Student: The target is the ribonuclease VapC from Prosthecobacter, and the binder is a 67-residue minibinder.

Target sequence: MSILLDSSVLIAALAPDEDRHEECLALLMKGDCVICAHALLETFSTLTGGKLGMKVDADVVAQLLSLTVIPRVHLVELSAEDILKALRVARKHGVRGGAVYDYVHLVAARKAEVTELYTVNLTDFQALRRQGDPEIRRP

Starting design: SRKRRILEKMLKEVAEEMEAVLERIREAKRKGEEPDEEDKELFDELVKLFLEILRAMREERRRERRR

In silico complex, binder last:
């Protein structure tokens, strides 16, 4: 059984003051989880941008991701072809506007053939889930 | 500030140790061996320490902005 962690789980794992931090860190530390490569950018944006009060320098966030995330996960990359193929059928998933950013994680989950997707945003992903998508879990 | 610079130095030292430990773990795996349990535990502890130093740096940055 393989699982994918979305950006919200990754962010909470790396931010000790966040709700469910311990659960998210435990998932990351277990190892062998899948992440979409885009999750690295979303995590970078959150940790450097001050949203969580963590205006961490860019090179420090890059180092954090390299040392704490990359060694423990299997990274799934989406090519332009992967993305465009997914966008052409996005209507069937009810995807519009900003929902595309959550949808990218589902696309990565299908490409990696994972059975479960973990997110702290359960409701958002349940709304997007369709036949053939992984089960959505909260950490 | 001086406290911030001390924290930055600590972060660099922790990261260097993490890189060394990680390389030992990867070398064991390349040989088809189980990594040393002590190295696995040390790496996990260093991850937590890295995160706590980041937390302290964030709090120091907040204090500097509120001055």
């Amino acid at each position: 059984m393989s699982i994918l962690l979305d950006s919200s789980v990754l962010i909470a794992a790396l931010a000790p003051d966040e709700d469910r931090h311990e659960e998210c860190l435990a998932l990351l530390m277990k190892g062998d989880c899948v992440i979409c490569a885009h999750a690295l950018l979303e995590t970078f944006s959150t940790l450097t941008g001050g949203k969580l009060g963590m205006k961490v320098d860019a090179d420090v966030v890059a180092q954090l991701l390299s040392l704490t995330v990359i060694p423990r996960v299997h990274l799934v990359e989406l090519s332009a072809e992967d993305i465009l193929k997914a966008l052409r059928v996005a209507r069937k998933h009810g995807v519009r506007g900003g929902a595309v950013y959550d949808y990218v994680h589902l696309v990565a989950a299908r490409k990696a053939e994972v059975t479960e997707l973990y997110t702290v945003n359960l409701t958002d992903f349940q709304a997007l889930r369709r036949q053939g998508d992984p089960e959505i879990r909260r950490p | 500030s001086r406290k911030r610079r001390i924290l930055e130095k600590m972060l660099k030292e922790v990261a260097e140790e993490m890189e060394a430990v990680l390389e030992r773990i990867r070398e064991a795996k390349r040989k088809g061996e189980e990594p040393d349990e002590e190295d696995k535990e040390l790496f996990d502890e260093l991850v937590k320490l890295f995160l706590e130093i980041l937390r302290a740096m964030r709090e120091e940055r907040r204090r500097e902005r509120r001055r």

How does this design sit on the target?

Tutor: It uses two helices. On the first, A15, M18, E19 and L22 lie along the target's Q63, L67 and P71. On the second, V47, F50, L51 and L54 cover a largely nonpolar surface formed by the target's L14, L25, M29, L64 and T68. Salt bridges flank this patch: binder D44 pairs with target R72, and binder R55 and R58 with target D17. These complexes are modelled and every binding outcome is predicted from them, so nothing here is measured.

Student: Taking that design as the reference, what does the swap L51I do? The leucine rests against the target's L14 and L25.

Tutor: Predicted affinity is about the same, so L51 stays. Isoleucine keeps target L14 and trades L25 for P16, apparently exchanging one nonpolar contact for a comparable one.

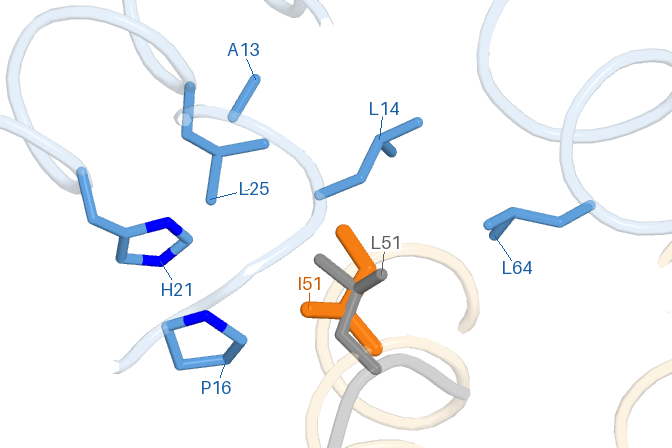
L51I near target L14, P16 and L25, with the old side chain gray, the new one orange and target residues blue. Here and below, any dashes link polar atoms that lie close in one sampled model; a bond that most other predictions lack is treated as absent in the text.

Student: Binder R61 lies against target K55 and hydrogen-bonds to its backbone. What about R61K?

Tutor: That candidate comes out level in the prediction and is not kept. Lysine preserves the charge and the backbone hydrogen bond, which may be why the lost packing matters little.

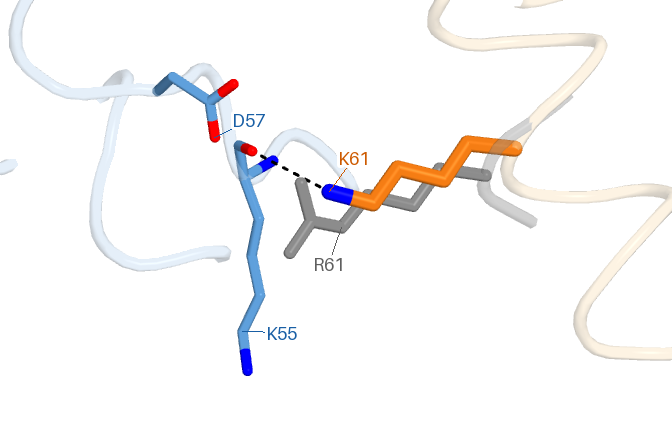
R61K beside target K55 and D57.

Student: And E52W, on the second helix, where the glutamate only grazes target P16?

Tutor: Predicted affinity hardly moves, and the reference stands. Despite its size, tryptophan finds no lasting contact with the target, so its ring probably adds little to the interface.

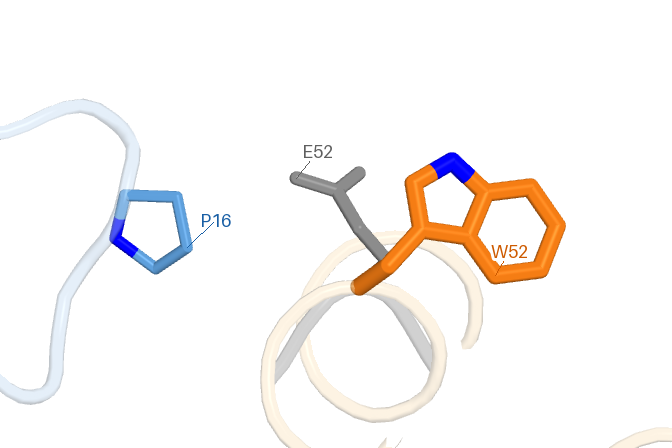
E52W with target P16.

Student: Binder R55 leans on target P16 and forms a salt bridge with D17. How does R55H fare?

Tutor: Predicted affinity rises, making this the new reference. Histidine sits against both P16 and D17, although the salt bridge goes and binder R61 stops packing against target K55. A compact ring may fit this target loop better than a long, flexible arginine.

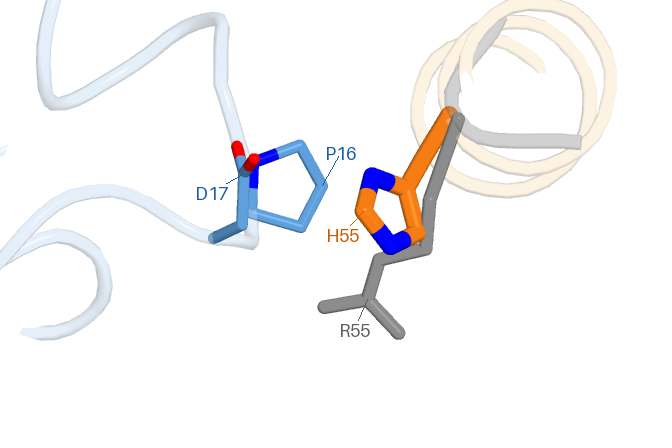
R55H beside target P16 and D17.

Student: Binder E59 sits near target D17, and both are negative. What happens with E59K?

Tutor: It comes out behind in the prediction, so E59 remains. Lysine makes no stable contact with D17 or any other target residue. Removing a repulsion sounds helpful, and the contacts do not explain this result.

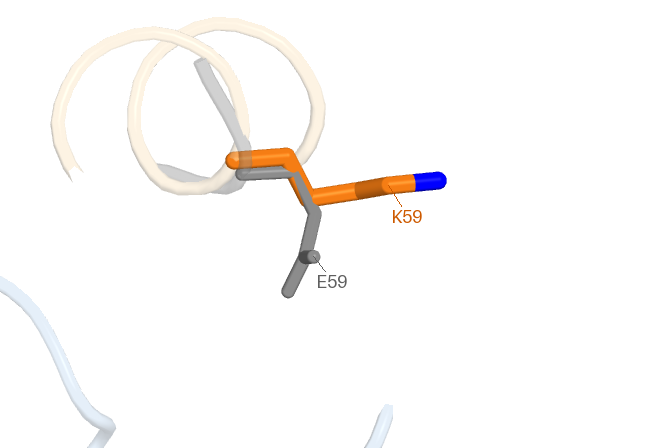
E59K, with no target residue close enough to be drawn.

Student: On the first helix, L22 touches target P71. What does L22I give?

Tutor: Much the same predicted affinity, so leucine stays. Isoleucine reaches target L67 as well as P71, while binder F43 gains contact with target P71 and R72, and binder L54 with target L64. Either branched side chain seems to fill this spot adequately.

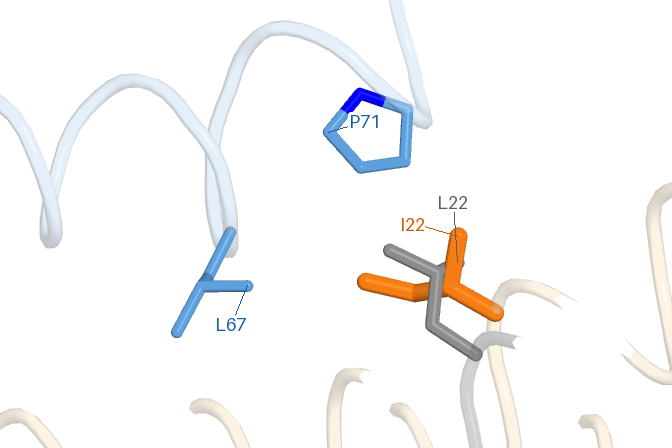
L22I next to target L67 and P71.

Student: What about F43Y+R58V+R61K? In the reference, F43 skims target L67 and R72, R58 pairs with target D17 and lies against M54 and V56, and R61 hydrogen-bonds to the backbone of target K55.

Tutor: Predicted affinity is higher, and all three swaps join H55 in the reference. Y43 hydrogen-bonds to the backbone of target L67 and settles against P71 and R72. V58 keeps target M54, and K61 forms a salt bridge with target D57. Elsewhere, binder L54 meets target L64 and binder R62 bonds to the backbone of target G53, while H55 loses its packing against target D17. The new polar contacts plausibly help, but no single swap can take the credit.

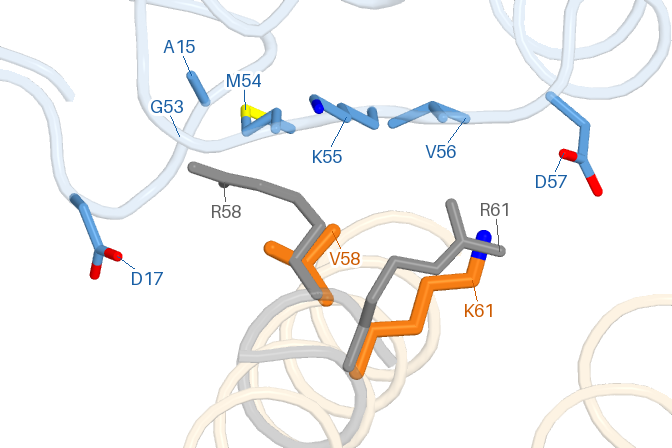
R58V and R61K among target D17, M54, K55, V56 and D57.

Student: Then consider M18L+Y43M+L51M. M18 touches target L67, Y43 has those contacts with L67, P71 and R72, and L51 covers target L14 and L25.

Tutor: Predicted affinity falls, and the candidate is dropped. L18 and M51 keep the same partners and binder E19 gains contact with target L67, but M43 merely brushes R72. Losing the tyrosine's ring and hydrogen bond is a likely cause, though the combination cannot establish that.

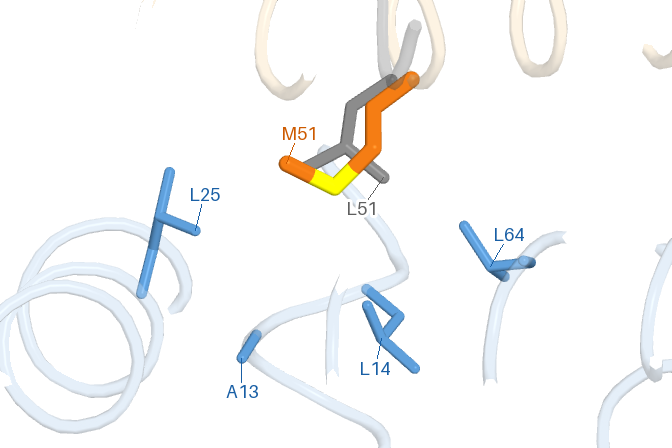
L51M among target A13, L14, L25 and L64.

Student: How about A15L+E19N+R62Y? Binder A15 lightly touches target Q63 and L67, and E19 grazes L67. R62 has a salt bridge to target D17 and hydrogen bonds to the backbone of L52 and G53.

Tutor: This one comes out far behind in the prediction and is discarded. L15 packs against Q63 and L67, and N19 against L67, but Y62 only skims target M54. Binder L54 also loses target L64, and K61 loses its bridge to target D57. Those wider losses suggest that the added bulk shifts how the binder sits, without showing which swap is responsible.

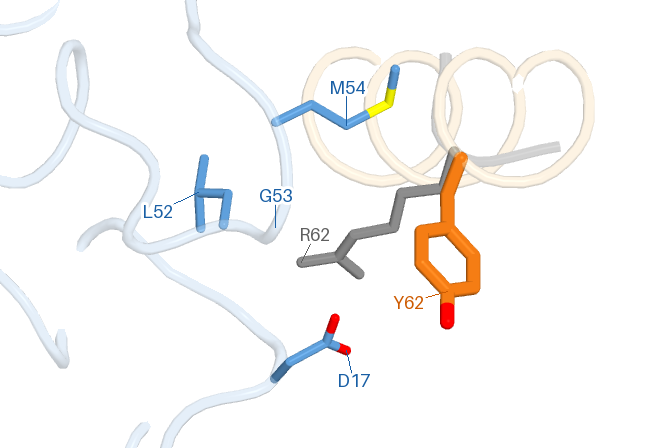
R62Y near target D17, L52, G53 and M54.

Student: What does E19F do alone, given the glutamate's faint contact with target L67?

Tutor: Predicted affinity is essentially unchanged, as is the reference. Phenylalanine touches L67 just as faintly, suggesting that this position lies at the edge of the interface.

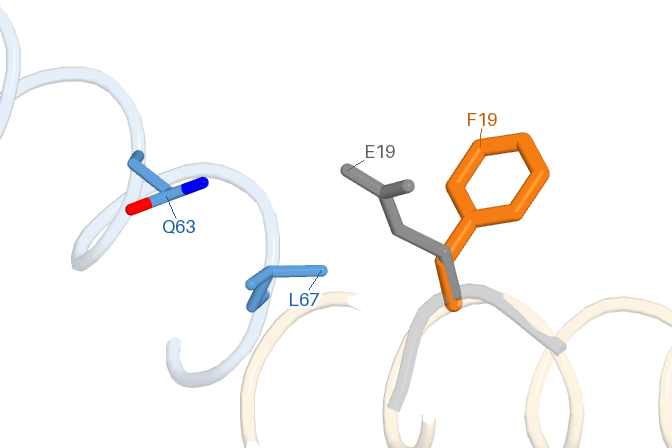
E19F near target Q63 and L67.

Student: Back to binder L51, against target L14 and L25. What about L51K?

Tutor: Predicted affinity is lower, so leucine is retained. Lysine makes only glancing contact with target L14, L25 and T68. Binder Y43 also stops packing against target R72, and D44 against target M29. This nonpolar patch probably cannot repay the cost of taking a charge out of water.

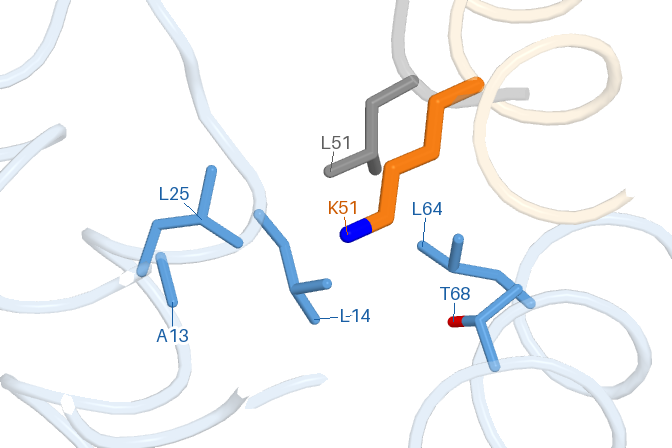
L51K among target L14, L25, L64 and T68.

Student: And Y43H? The tyrosine bonds to the backbone of target L67 and rests on P71 and R72.

Tutor: The two come out about even in the prediction, and Y43 stays. Histidine keeps those contacts and adds a hydrogen bond to R72, though binder L54 loses target L64. A ring that can hydrogen-bond appears to suit this position, and both residues provide one.

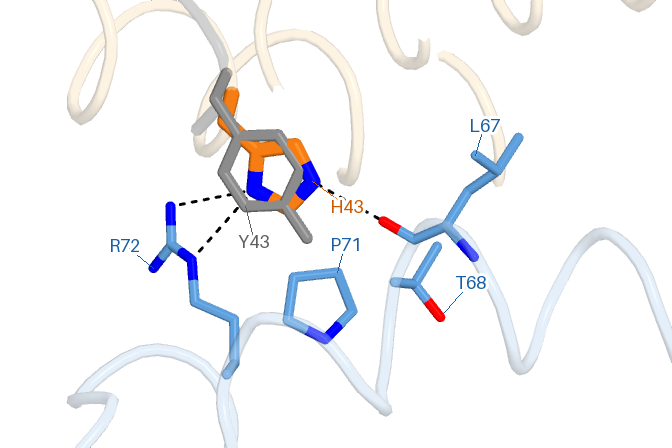
Y43H beside target L67, T68, P71 and R72.

Student: What happens with L11K+D44S+V47I? L11 just reaches target V60, D44 lies against target M29 and pairs with R72, and V47 sits on target T68.

Tutor: Predicted affinity falls sharply, and none of these is kept. K11 hydrogen-bonds to target Q63 and I47 contacts M29 and T68, but S44 scarcely reaches M29 or R72. The missing salt bridge is a plausible cause, although the other swaps may contribute.

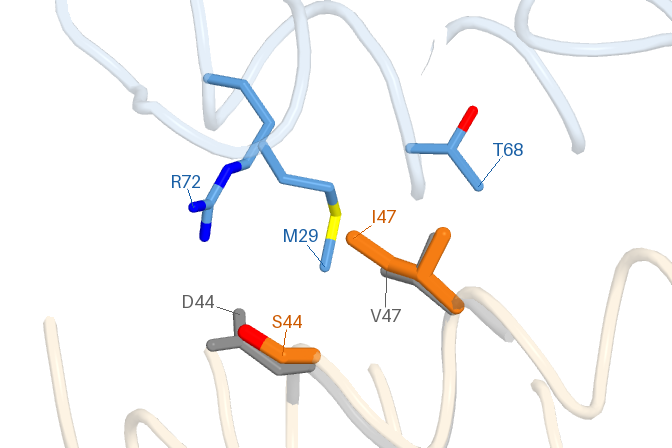
V47I and D44S with target M29, T68 and R72.

Student: Binder R62 engages target D17 and the backbone of L52 and G53. How does R62A compare?

Tutor: Predicted affinity holds about steady, and the reference keeps R62. Alanine has no persistent target contact, so the arginine's bonds seem to bring little net benefit, perhaps because water competes for them. Their loss alone is therefore unlikely to explain the earlier result with A15L+E19N+R62Y.

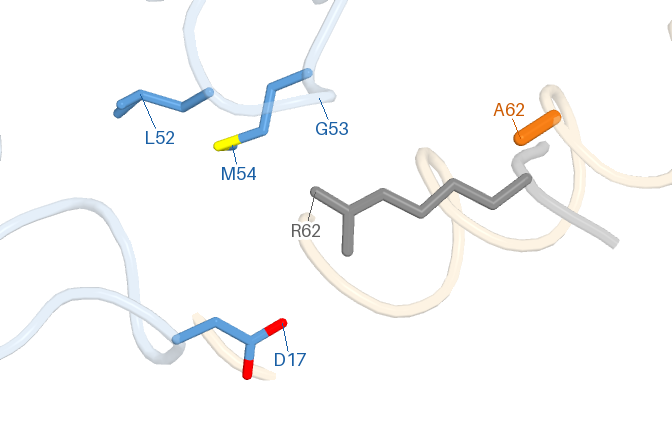
R62A near target D17, L52, G53 and M54.

Student: Binder F50 presses against target L64. What does F50Y change?

Tutor: Little in predicted affinity, so F50 remains. Tyrosine keeps L64 and both touches and hydrogen-bonds to target Q63. Binder A15 also meets Q63, and H55 bonds to target D17. The new hydrogen bonds may only replace ones those groups make with water.

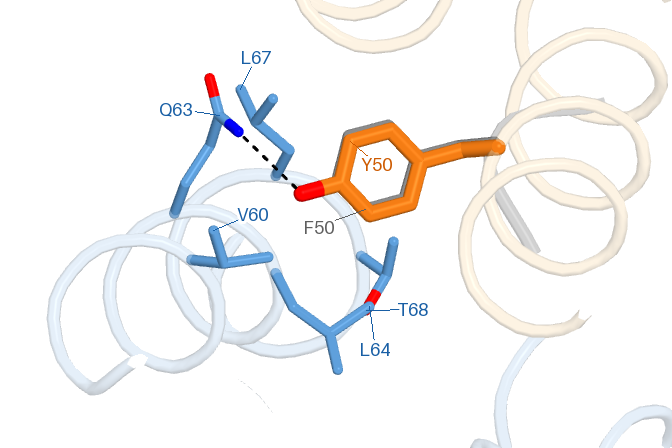
F50Y near target V60, Q63, L64 and L67.

Student: What about L11A+D44S+L51F? L11 grazes target V60, D44 engages target M29 and R72, and L51 lies on target L14 and L25.

Tutor: Predicted affinity is far lower, and the reference stands. The binder cannot be placed reliably on the target, so there are no new contacts to interpret. D44S appears in both this candidate and L11K+D44S+V47I, which casts suspicion on it, but both also replace L11, and here phenylalanine could crowd its neighbours.

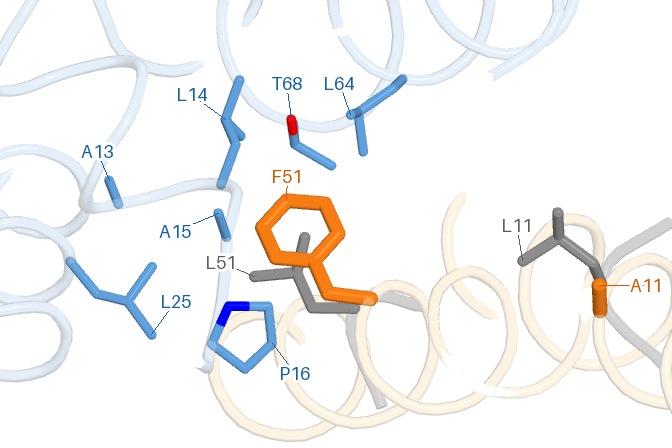
L51F and L11A, with target residues including L14, P16, L25 and L64.

Student: And L22A, where the leucine rests on target P71?

Tutor: It comes out far behind in the prediction, so L22 stays. Alanine loses steady contact with the target, and binder Y43 no longer packs against target P71 or R72. Since isoleucine is tolerated, the likely need is nonpolar bulk that both covers P71 and supports the nearby ring.

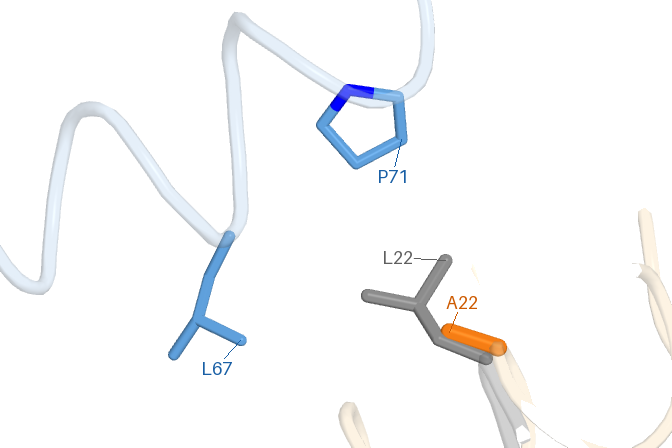
L22A next to target L67 and P71.

Student: What does E19V do? The glutamate still has only a light touch on target L67.

Tutor: There is no real change in predicted affinity, and E19 is kept. Valine, like phenylalanine, only brushes L67, so extra nonpolar surface here seems to go unused.

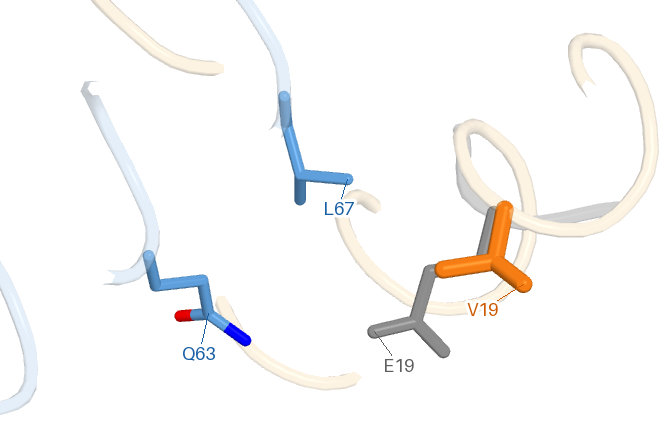
E19V near target Q63 and L67.

Student: Binder V47 sits against target T68. How does V47T fare?

Tutor: It comes out ahead in the prediction and becomes the reference. Threonine keeps T68, and also touches and hydrogen-bonds to target R72, while binder Y43 gains its own hydrogen bond to R72. Being close to valine in shape, threonine probably preserves the fit while its hydroxyl extends the polar network around that arginine.

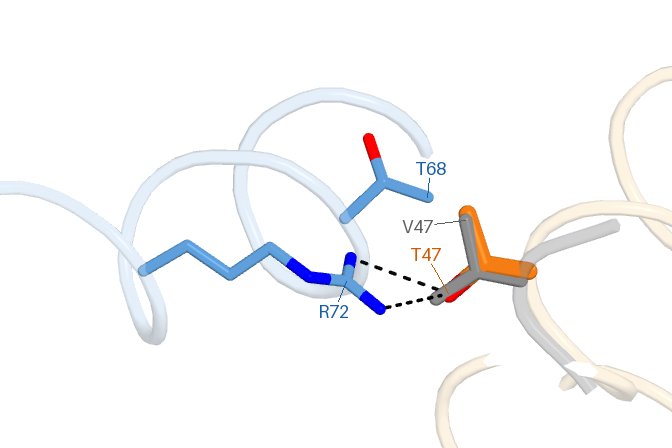
V47T beside target T68 and R72.

Student: Which design is best overall?

Tutor: The one carrying F43Y+V47T+R55H+R58V+R61K. Its predicted affinity is far higher than that of the starting design, and its interface is modelled with confidence.

Final design: SRKRRILEKMLKEVAEEMEAVLERIREAKRKGEEPDEEDKELYDELTKLFLEILHAMVEEKRRERRR

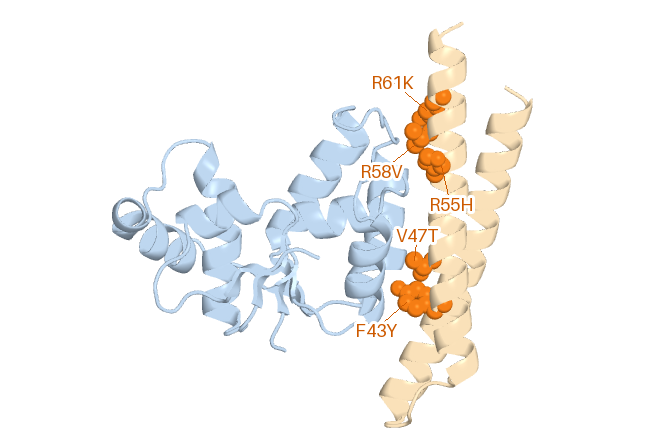
The whole final complex, with the target pale blue, the binder pale orange and the side chains that differ from the start as orange spheres.

Student: So what does this target want from a binder?

Tutor: The predictions favor a close fit around the target's L67, T68, P71 and R72. On the binder, that means leucine or isoleucine at 22, a hydrogen-bonding ring such as tyrosine or histidine at 43, and threonine at 47. Keeping D44 paired with target R72 also looks prudent, though that evidence comes only from combined swaps.

In the middle, they favor nonpolar cover: leucine or isoleucine at binder 51 over target L14, and phenylalanine or tyrosine at 50 over target L64, with binder M18 and L54 completing the patch. At the target's P16 and D17, histidine is preferred to arginine at binder 55. Binder V58 and K61 meet the target's M54 and D57, but their separate contributions to the gain are unresolved.

The predictions argue against shrinking binder 22 to alanine or putting lysine at 51 or 59, whereas 19, 52 and 62 tolerate the single swaps tried. Extra contacts alone do not reliably raise predicted affinity. What the predictions favor is an intact nonpolar centre with well-fitted polar side chains beside it.